# Designing a minibinder for a winged helix-turn-helix regulator

The target is a winged helix-turn-helix transcriptional regulator from Verrucomicrobiae, possibly just one domain of it.

Target sequence: MRSIKKSPIVVTSPPPKQKLSRPALEKVAGIFSAFADATRLSILQELRGGRLSVGELVANLGTSQANISKHLKLLHQAGLLTREREGLQVFYKVSEDSVYEMCQFACKRLNENAQASITEDYFI

Starting binder: GEEELEALKRAIAARMKALIEEIIERLKNETFDREELMALQDELDEAEDILVATGEVDDALMERADKYMNAQARKVHEAERRRAQQ

Predicted starting complex, target first:
């Protein structure tokens, strides 16, 4: 076990290791881009209660199956959803609950700024 | 370069669209059992996943594929129901 000199605890931020490469930054940006769509946020909102089929999401969101399928594939490719097959039906669920931490960050910012606007309470 | 990458994406997208069209033609003209239709759905899903990854998605094509897949699923279900009643 290597003995290293302990630095003071950094309360506000961790120490930087090194800067991310351009390709690594593009991967991070891809994850943010997956959240940056109202239909995809609606899908994440619907999935809070557990997995849903493509047909259930179409019914709940009132848009075409092709549009829902496109957005589901984009979310799945970003690693935000898992896909499960059961017979002739395909189901999606959130890959892990920490996915919602991104949504909650944005919602928290909007709620804190919305003390002058009383018409919304953001939660996804 | 960047121009070569975009040309590759377009070529891949064109190939995936052609595969999806072939799947649609099979759905229109063939009879499937449950296992065969599940395998064809997997092929369609993979082609659509690749197409979405290129960024050159064709919503109308995907809607047509879904239409014929759903129609075949109904036919398979009805055929299984009839056999169970004999």
């Amino acid at each position: 076990m290597r003995s290293i000199k302990k630095s003071p605890i950094v309360v506000t931020s961790p120490p930087p290791k090194q800067k991310l490469s351009r390709p690594a930054l593009e991967k991070v940006a891809g994850i943010f881009s997956a959240f940056a769509d109202a239909t995809r946020l609606s899908i994440l909102q619907e999935l809070r209660g557990g997995r849903l089929s493509v047909g259930e999401l179409v019914a709940n969101l009132g848009t075409s199956q092709a549009n829902i399928s496109k957005h589901l594939k984009l979310l799945h490719q970003a690693g935000l959803l898992t896909r499960e097959r059961e017979g002739l039906q395909v189901f999606y669920k959130v890959s892990e609950d920490s996915v919602y931490e991104m949504c909650q960050f944005a919602c928290k910012r909007l709620n804190e700024n919305a003390q002058a606007s009383i018409t919304e309470d953001y939660f996804i | 370069g960047e121009e070569e990458l975009e040309a590759l994406k377009r070529a891949i997208a064109a190939r995936m669209k052609a595969l999806i069209e072939e799947i649609i033609e099979r759905l229109k003209n063939e009879t499937f059992d449950r296992e065969e239709l599940m395998a064809l759905q997997d092929e369609l899903d993979e082609a659509e996943d690749i197409l979405v990854a290129t960024g050159e998605v064709d919503d109308a094509l995907m809607e047509r594929a879904d239409k014929y897949m759903n129609a075949q699923a109904r036919k398979v279900h009805e055929a299984e129901r009839r056999r169970a009643q004999q």

All structures and binding changes here are computed predictions, not experimental observations.

## Trial 1: Y68H

Problem: What happens when Tyr68, in the binder's helix 3, becomes histidine?

Solution: Y68H underperforms the starting design in silico and cannot be placed reliably on the target. Tyr68 has no lasting target contact, so the contacts do not explain the loss.

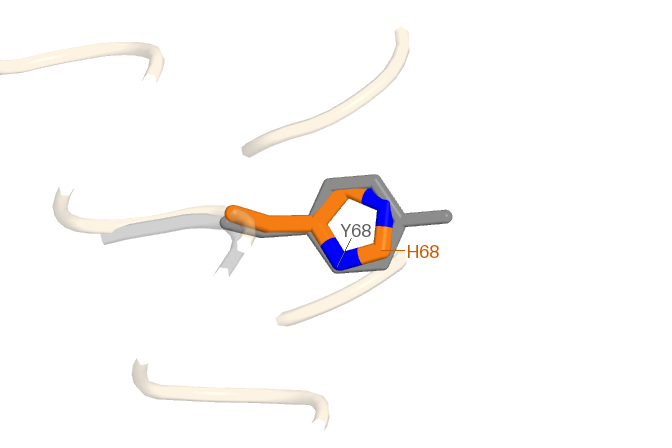
Y68H on the earlier pose, with the old side chain gray, the new one orange and no target residue (otherwise blue) near enough to draw. Dashes in these pictures mark polar contacts in a single prediction; the discussion ignores those that don't recur across predictions.

## Trial 2: E48Y+A73F

Problem: How does the binder fare with aromatic rings at position 48 in helix 2 and position 73 in helix 3?

Solution: Predicted affinity falls, and the binding mode is uncertain. Tyrosine cannot keep Glu48's salt bridge to target Lys73, while phenylalanine adds bulk where Ala73 only grazes target Leu88. Either could be responsible.

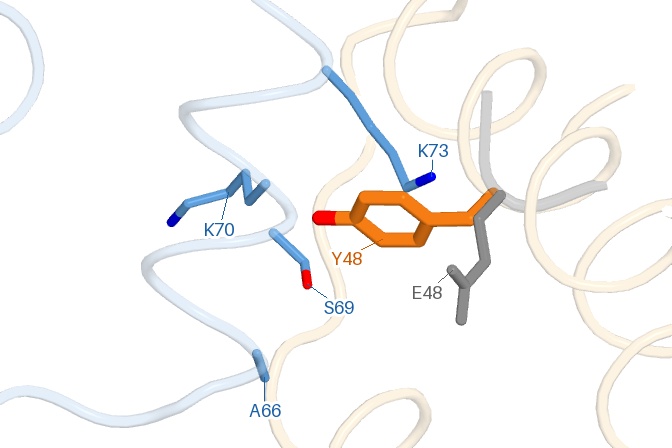
E48Y on the earlier pose, with target Ala66, Ser69, Lys70 and Lys73.

## Trial 3: N70S

Problem: What does shortening Asn70 in helix 3 to serine do?

Solution: Predicted binding is much stronger, making N70S the running best. Asn70 brushes target Gln65, whereas serine has no steady partner. Elsewhere, binder Gln41 gains contact with target Leu88 and a hydrogen bond to its backbone. Binder Asp45 gains a backbone hydrogen bond with target Lys73, though Glu48 loses its salt bridge there. The smaller residue may let the binder settle differently.

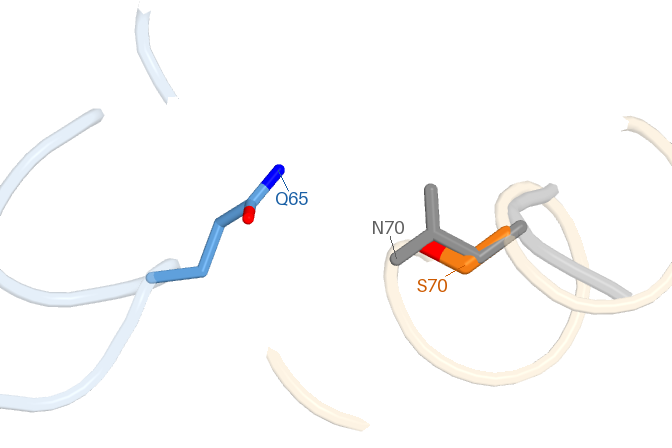
N70S beside target Gln65.

## Trial 4: D42K+A73I

Problem: What follows from reversing a charge in helix 2 while enlarging an alanine in helix 3?

Solution: The pair outperforms the running best in silico and joins N70S. Lys42 rests against target Arg85, giving up Asp42's salt bridge, and Ile73 turns a glancing touch of target Leu88 into real packing. Binder Asp45 and Met62 also gain packing against target Arg85 and Lys70, respectively. Better nonpolar contact may outweigh the lost charge pair, but neither substitution is tested alone.

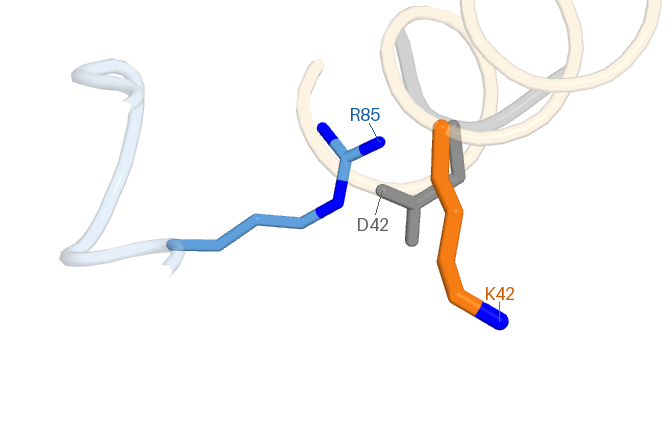
D42K beside target Arg85.

## Trial 5: V52D

Problem: How does aspartate compare with Val52 in helix 2?

Solution: V52D is expected to reduce affinity sharply, and no dependable complex emerges. Val52 nestles against target Lys73 and Leu74. Even with a lysine nearby, a carboxylate probably costs too much to strip of water in this partly nonpolar spot.

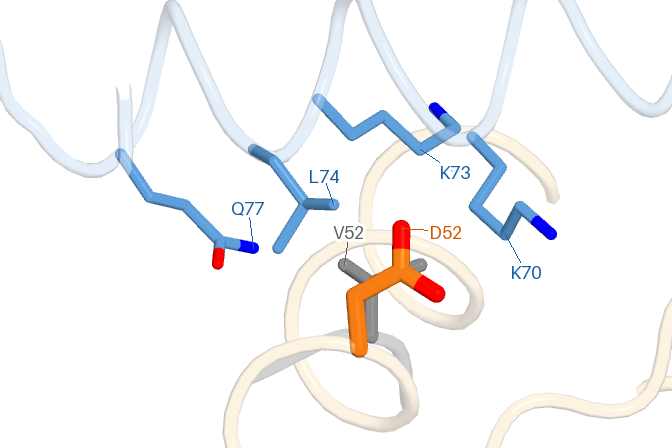
V52D on the earlier pose, with target Lys70, Lys73, Leu74 and Gln77.

## Trial 6: E63W

Problem: What is the effect of tryptophan in place of Glu63 in helix 3?

Solution: E63W is inferior by the score. Glu63 lies against target Ala66, which tryptophan hardly reaches despite its size. The rigid ring may fit poorly here, and the binder also loses a negative charge facing a basic surface.

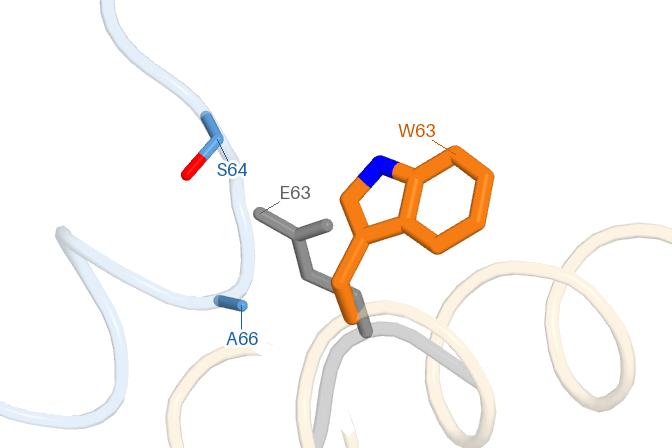
E63W with target Ser64 and Ala66.

## Trial 7: V57L+E63N

Problem: What if loop residue Val57 grows to leucine while Glu63 shrinks to asparagine?

Solution: Predicted affinity falls steeply, with no trustworthy placement. In the running best, Val57 leans on target Lys70 and Glu63 on target Ala66. Leucine changes the shape of one contact, and asparagine shortens and neutralizes the other; their effects cannot be separated.

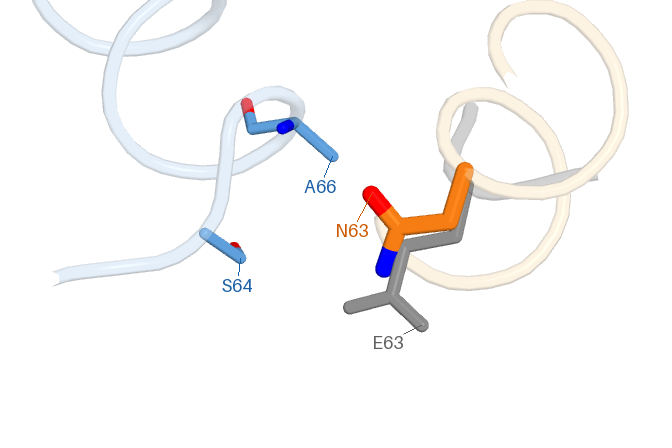
E63N on the earlier pose, with target Ser64 and Ala66.

## Trial 8: D66K

Problem: How does the design respond when Asp66 in helix 3 becomes lysine?

Solution: Predicted binding is far weaker, and the binder's position is unresolved. Asp66 touches and hydrogen-bonds to target Gln65. Lysine brings a positive charge toward a target helix already carrying Lys70 and Lys73, so repulsion is a plausible cause.

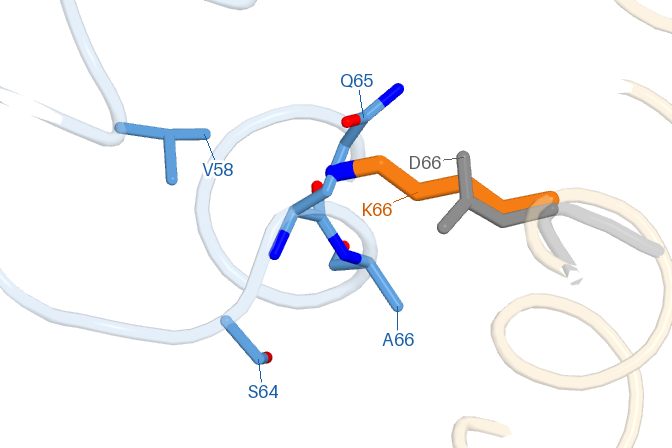
D66K on the earlier pose, with target Val58, Ser64, Gln65 and Ala66.

## Trial 9: D59A

Problem: What comes of trimming Asp59 in helix 3 to alanine?

Solution: D59A underperforms heavily in silico. Asp59 forms a salt bridge with target Lys70, while alanine merely skims target Ala66. That precisely placed carboxylate appears to anchor this end of the helix.

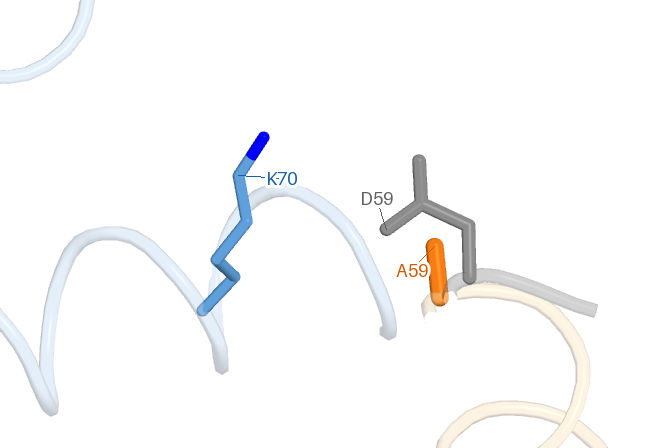
D59A beside target Lys70.

## Trial 10: D45N+I73F

Problem: How do an amide at position 45 in helix 2 and a ring at position 73 perform together?

Solution: Together they are expected to reduce affinity greatly, and the modelled complex is unreliable. Asp45 forms salt bridges with target Lys73, Arg83 and Arg85, which neutral asparagine cannot do. Phenylalanine may also fit target Leu88 less well than Ile73 does. The lost charge is a likely cause, but it is not isolated.

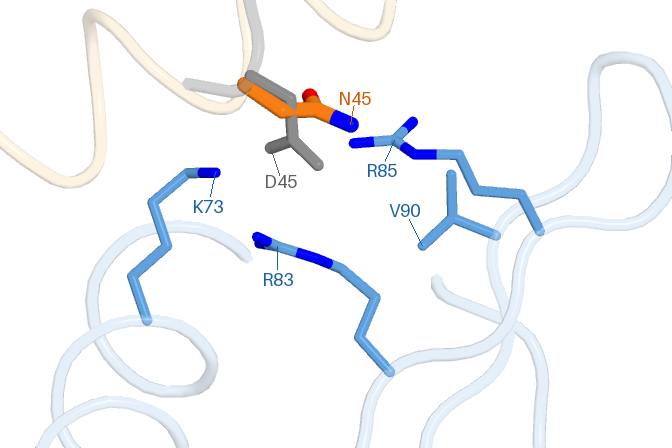
D45N on the earlier pose, with target Lys73, Arg83, Arg85 and Val90.

## Trial 11: M38Q+D59P

Problem: What results from glutamine at position 38 in helix 2, combined with proline at position 59?

Solution: The variant is far inferior by the score and finds no convincing binding mode. Met38 covers target Gly87 and Leu88, a job less suited to polar glutamine. Proline removes Asp59's salt bridge to target Lys70 and constrains the backbone. Given D59A, the change at 59 could suffice, leaving the effect of M38Q unknown.

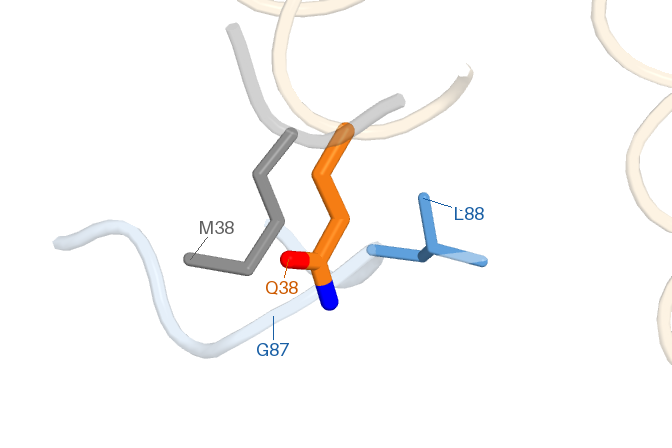
M38Q with target Gly87 and Leu88.

## Trial 12: D66F

Problem: What happens when Asp66 becomes phenylalanine?

Solution: Predicted affinity rises, and D66F is added to the running best. The hydrogen bond to target Gln65 goes, but the ring spreads across target Gln65, Ala66 and Ser69. Binder Glu48 gains a hydrogen bond to target Ser69, and Glu63 gains one to the backbone of target Ala66. Binder Asp49 now presses against target Lys73, while Met62 loses contact with target Lys70. Broad, uncharged coverage seems worth more here than aspartate's polar bond.

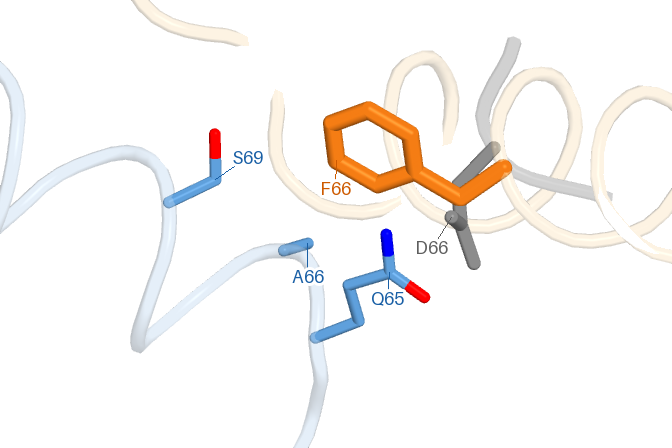
D66F with target Gln65, Ala66 and Ser69.

## Trial 13: E63R

Problem: How does arginine compare with Glu63?

Solution: Predicted binding is much weaker, and the docking is doubtful. Glu63 now both contacts target Ala66 and hydrogen-bonds to its backbone. Arginine probably cannot reproduce that bond, and it places positive charge near target Lys70.

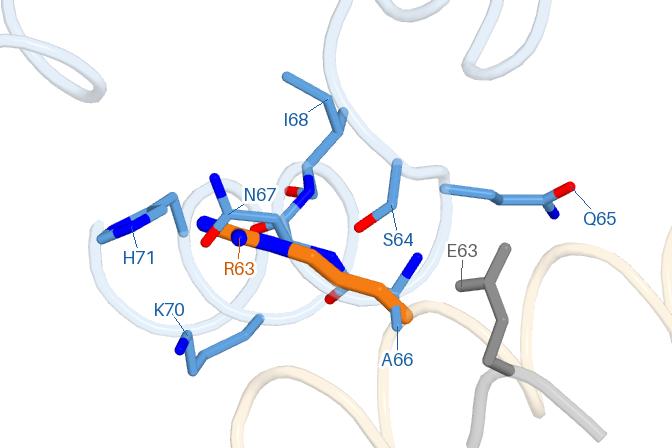
E63R on the earlier pose, with target residues including Ala66, Lys70 and His71.

## Trial 14: D59E

Problem: What does lengthening Asp59 by one methylene group do?

Solution: D59E underperforms by a wide margin in silico and yields no reliable pose. Glutamate keeps the charge that pairs Asp59 with target Lys70, so charge alone seems insufficient. Aspartate's reach, or its suitability near the start of a helix, may matter too.

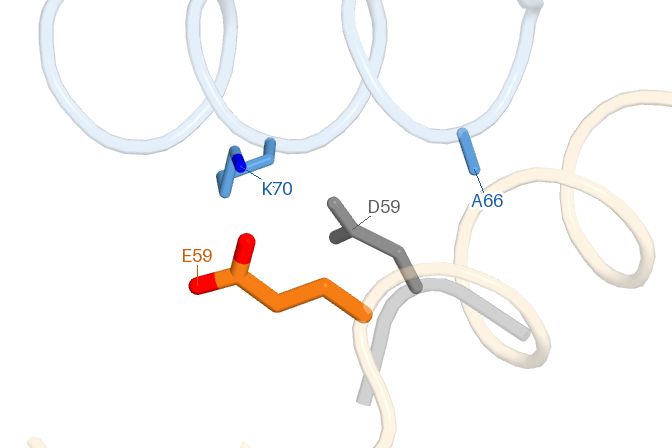
D59E on the earlier pose, with target Ala66 and Lys70.

## Trial 15: E48K

Problem: What is the result of exchanging Glu48 for lysine?

Solution: Predicted affinity falls a long way, leaving the arrangement of the complex uncertain. In the running best, Glu48 hydrogen-bonds to target Ser69, lies along target Lys73 and again forms a salt bridge with it. Lysine likely turns that attraction into repulsion.

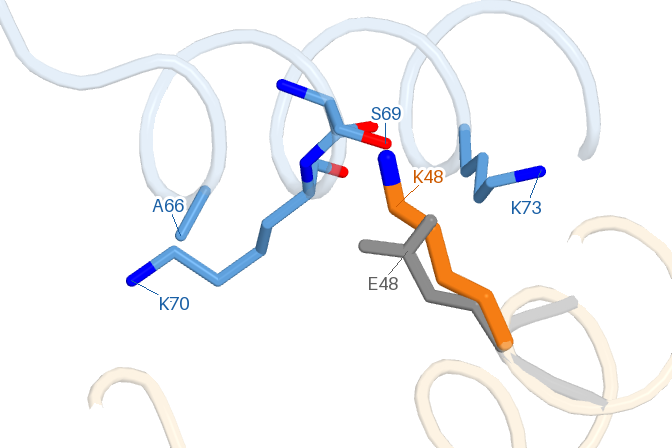
E48K on the earlier pose, with target Ala66, Ser69, Lys70 and Lys73.

## Trial 16: E63L+F66A

Problem: How does helix 3 fare with leucine at 63 and alanine at 66?

Solution: This pair is expected to reduce affinity substantially. Leu63 still contacts target Ala66 but lacks glutamate's hydrogen bond, and the alanine reaches only target Gln65, losing the ring's wider coverage. Binder Met62 regains target Lys70, but Glu48 and Asp49 lose their hydrogen bonds with target Ser69 and Gln77, respectively. Both substitutions may contribute.

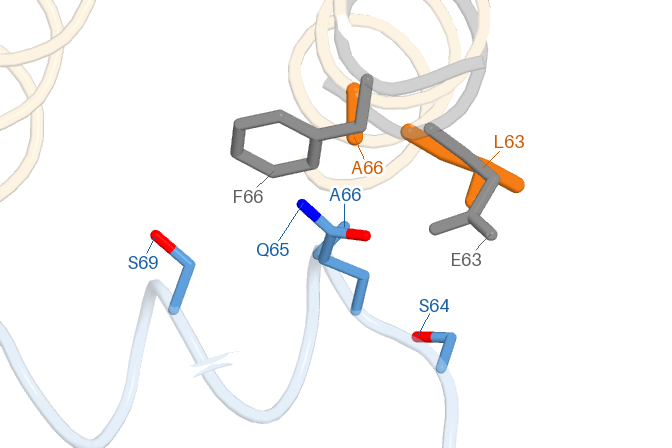
E63L+F66A with target Ser64, Gln65, Ala66 and Ser69.

## What this target wants from a binder

The best design overall carries D42K+D66F+N70S+A73I. Its predicted binding is far stronger than the starting design's, and its interface is modelled with confidence.

Final binder: GEEELEALKRAIAARMKALIEEIIERLKNETFDREELMALQKELDEAEDILVATGEVDDALMERAFKYMSAQIRKVHEAERRRAQQ

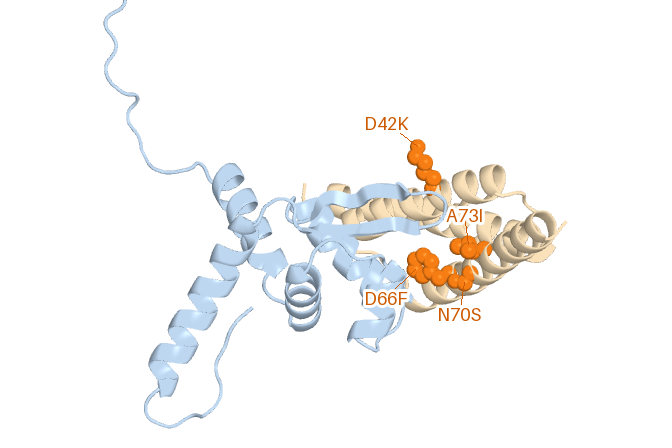
The final complex, with the target pale blue, the binder pale orange and side chains that differ from the start as orange spheres.

The predictions favor acidic side chains facing the target's basic residues. Binder Asp45, Glu48 and Asp49 surround target Lys73, with Asp45 and Asp49 also reaching target Arg83, and Asp45 reaching Arg85. Binder position 59 prefers aspartate specifically, opposite target Lys70, and glutamate at 63 beats every replacement tried. Not every acid needs keeping: Asp42 gives way to lysine, at least alongside A73I.

Around these charges, the predictions favor fitted nonpolar contact: binder Val52 against target Lys73 and Leu74, Val57 against Lys70, and Phe66 across Gln65, Ala66 and Ser69. Binder Leu37, Met38, Gln41 and Ile73 gather around target Leu88, although their individual contributions are untested. At binder position 70, serine is strongly preferred to asparagine despite making no steady contact.

The predictions argue against positive charge at binder positions 48, 63 and 66, aspartate at 52, alanine or glutamate at 59, tryptophan at 63 and histidine at 68. Asparagine at 45 and phenylalanine at 73 also warrant caution, though they appear only in double substitutions.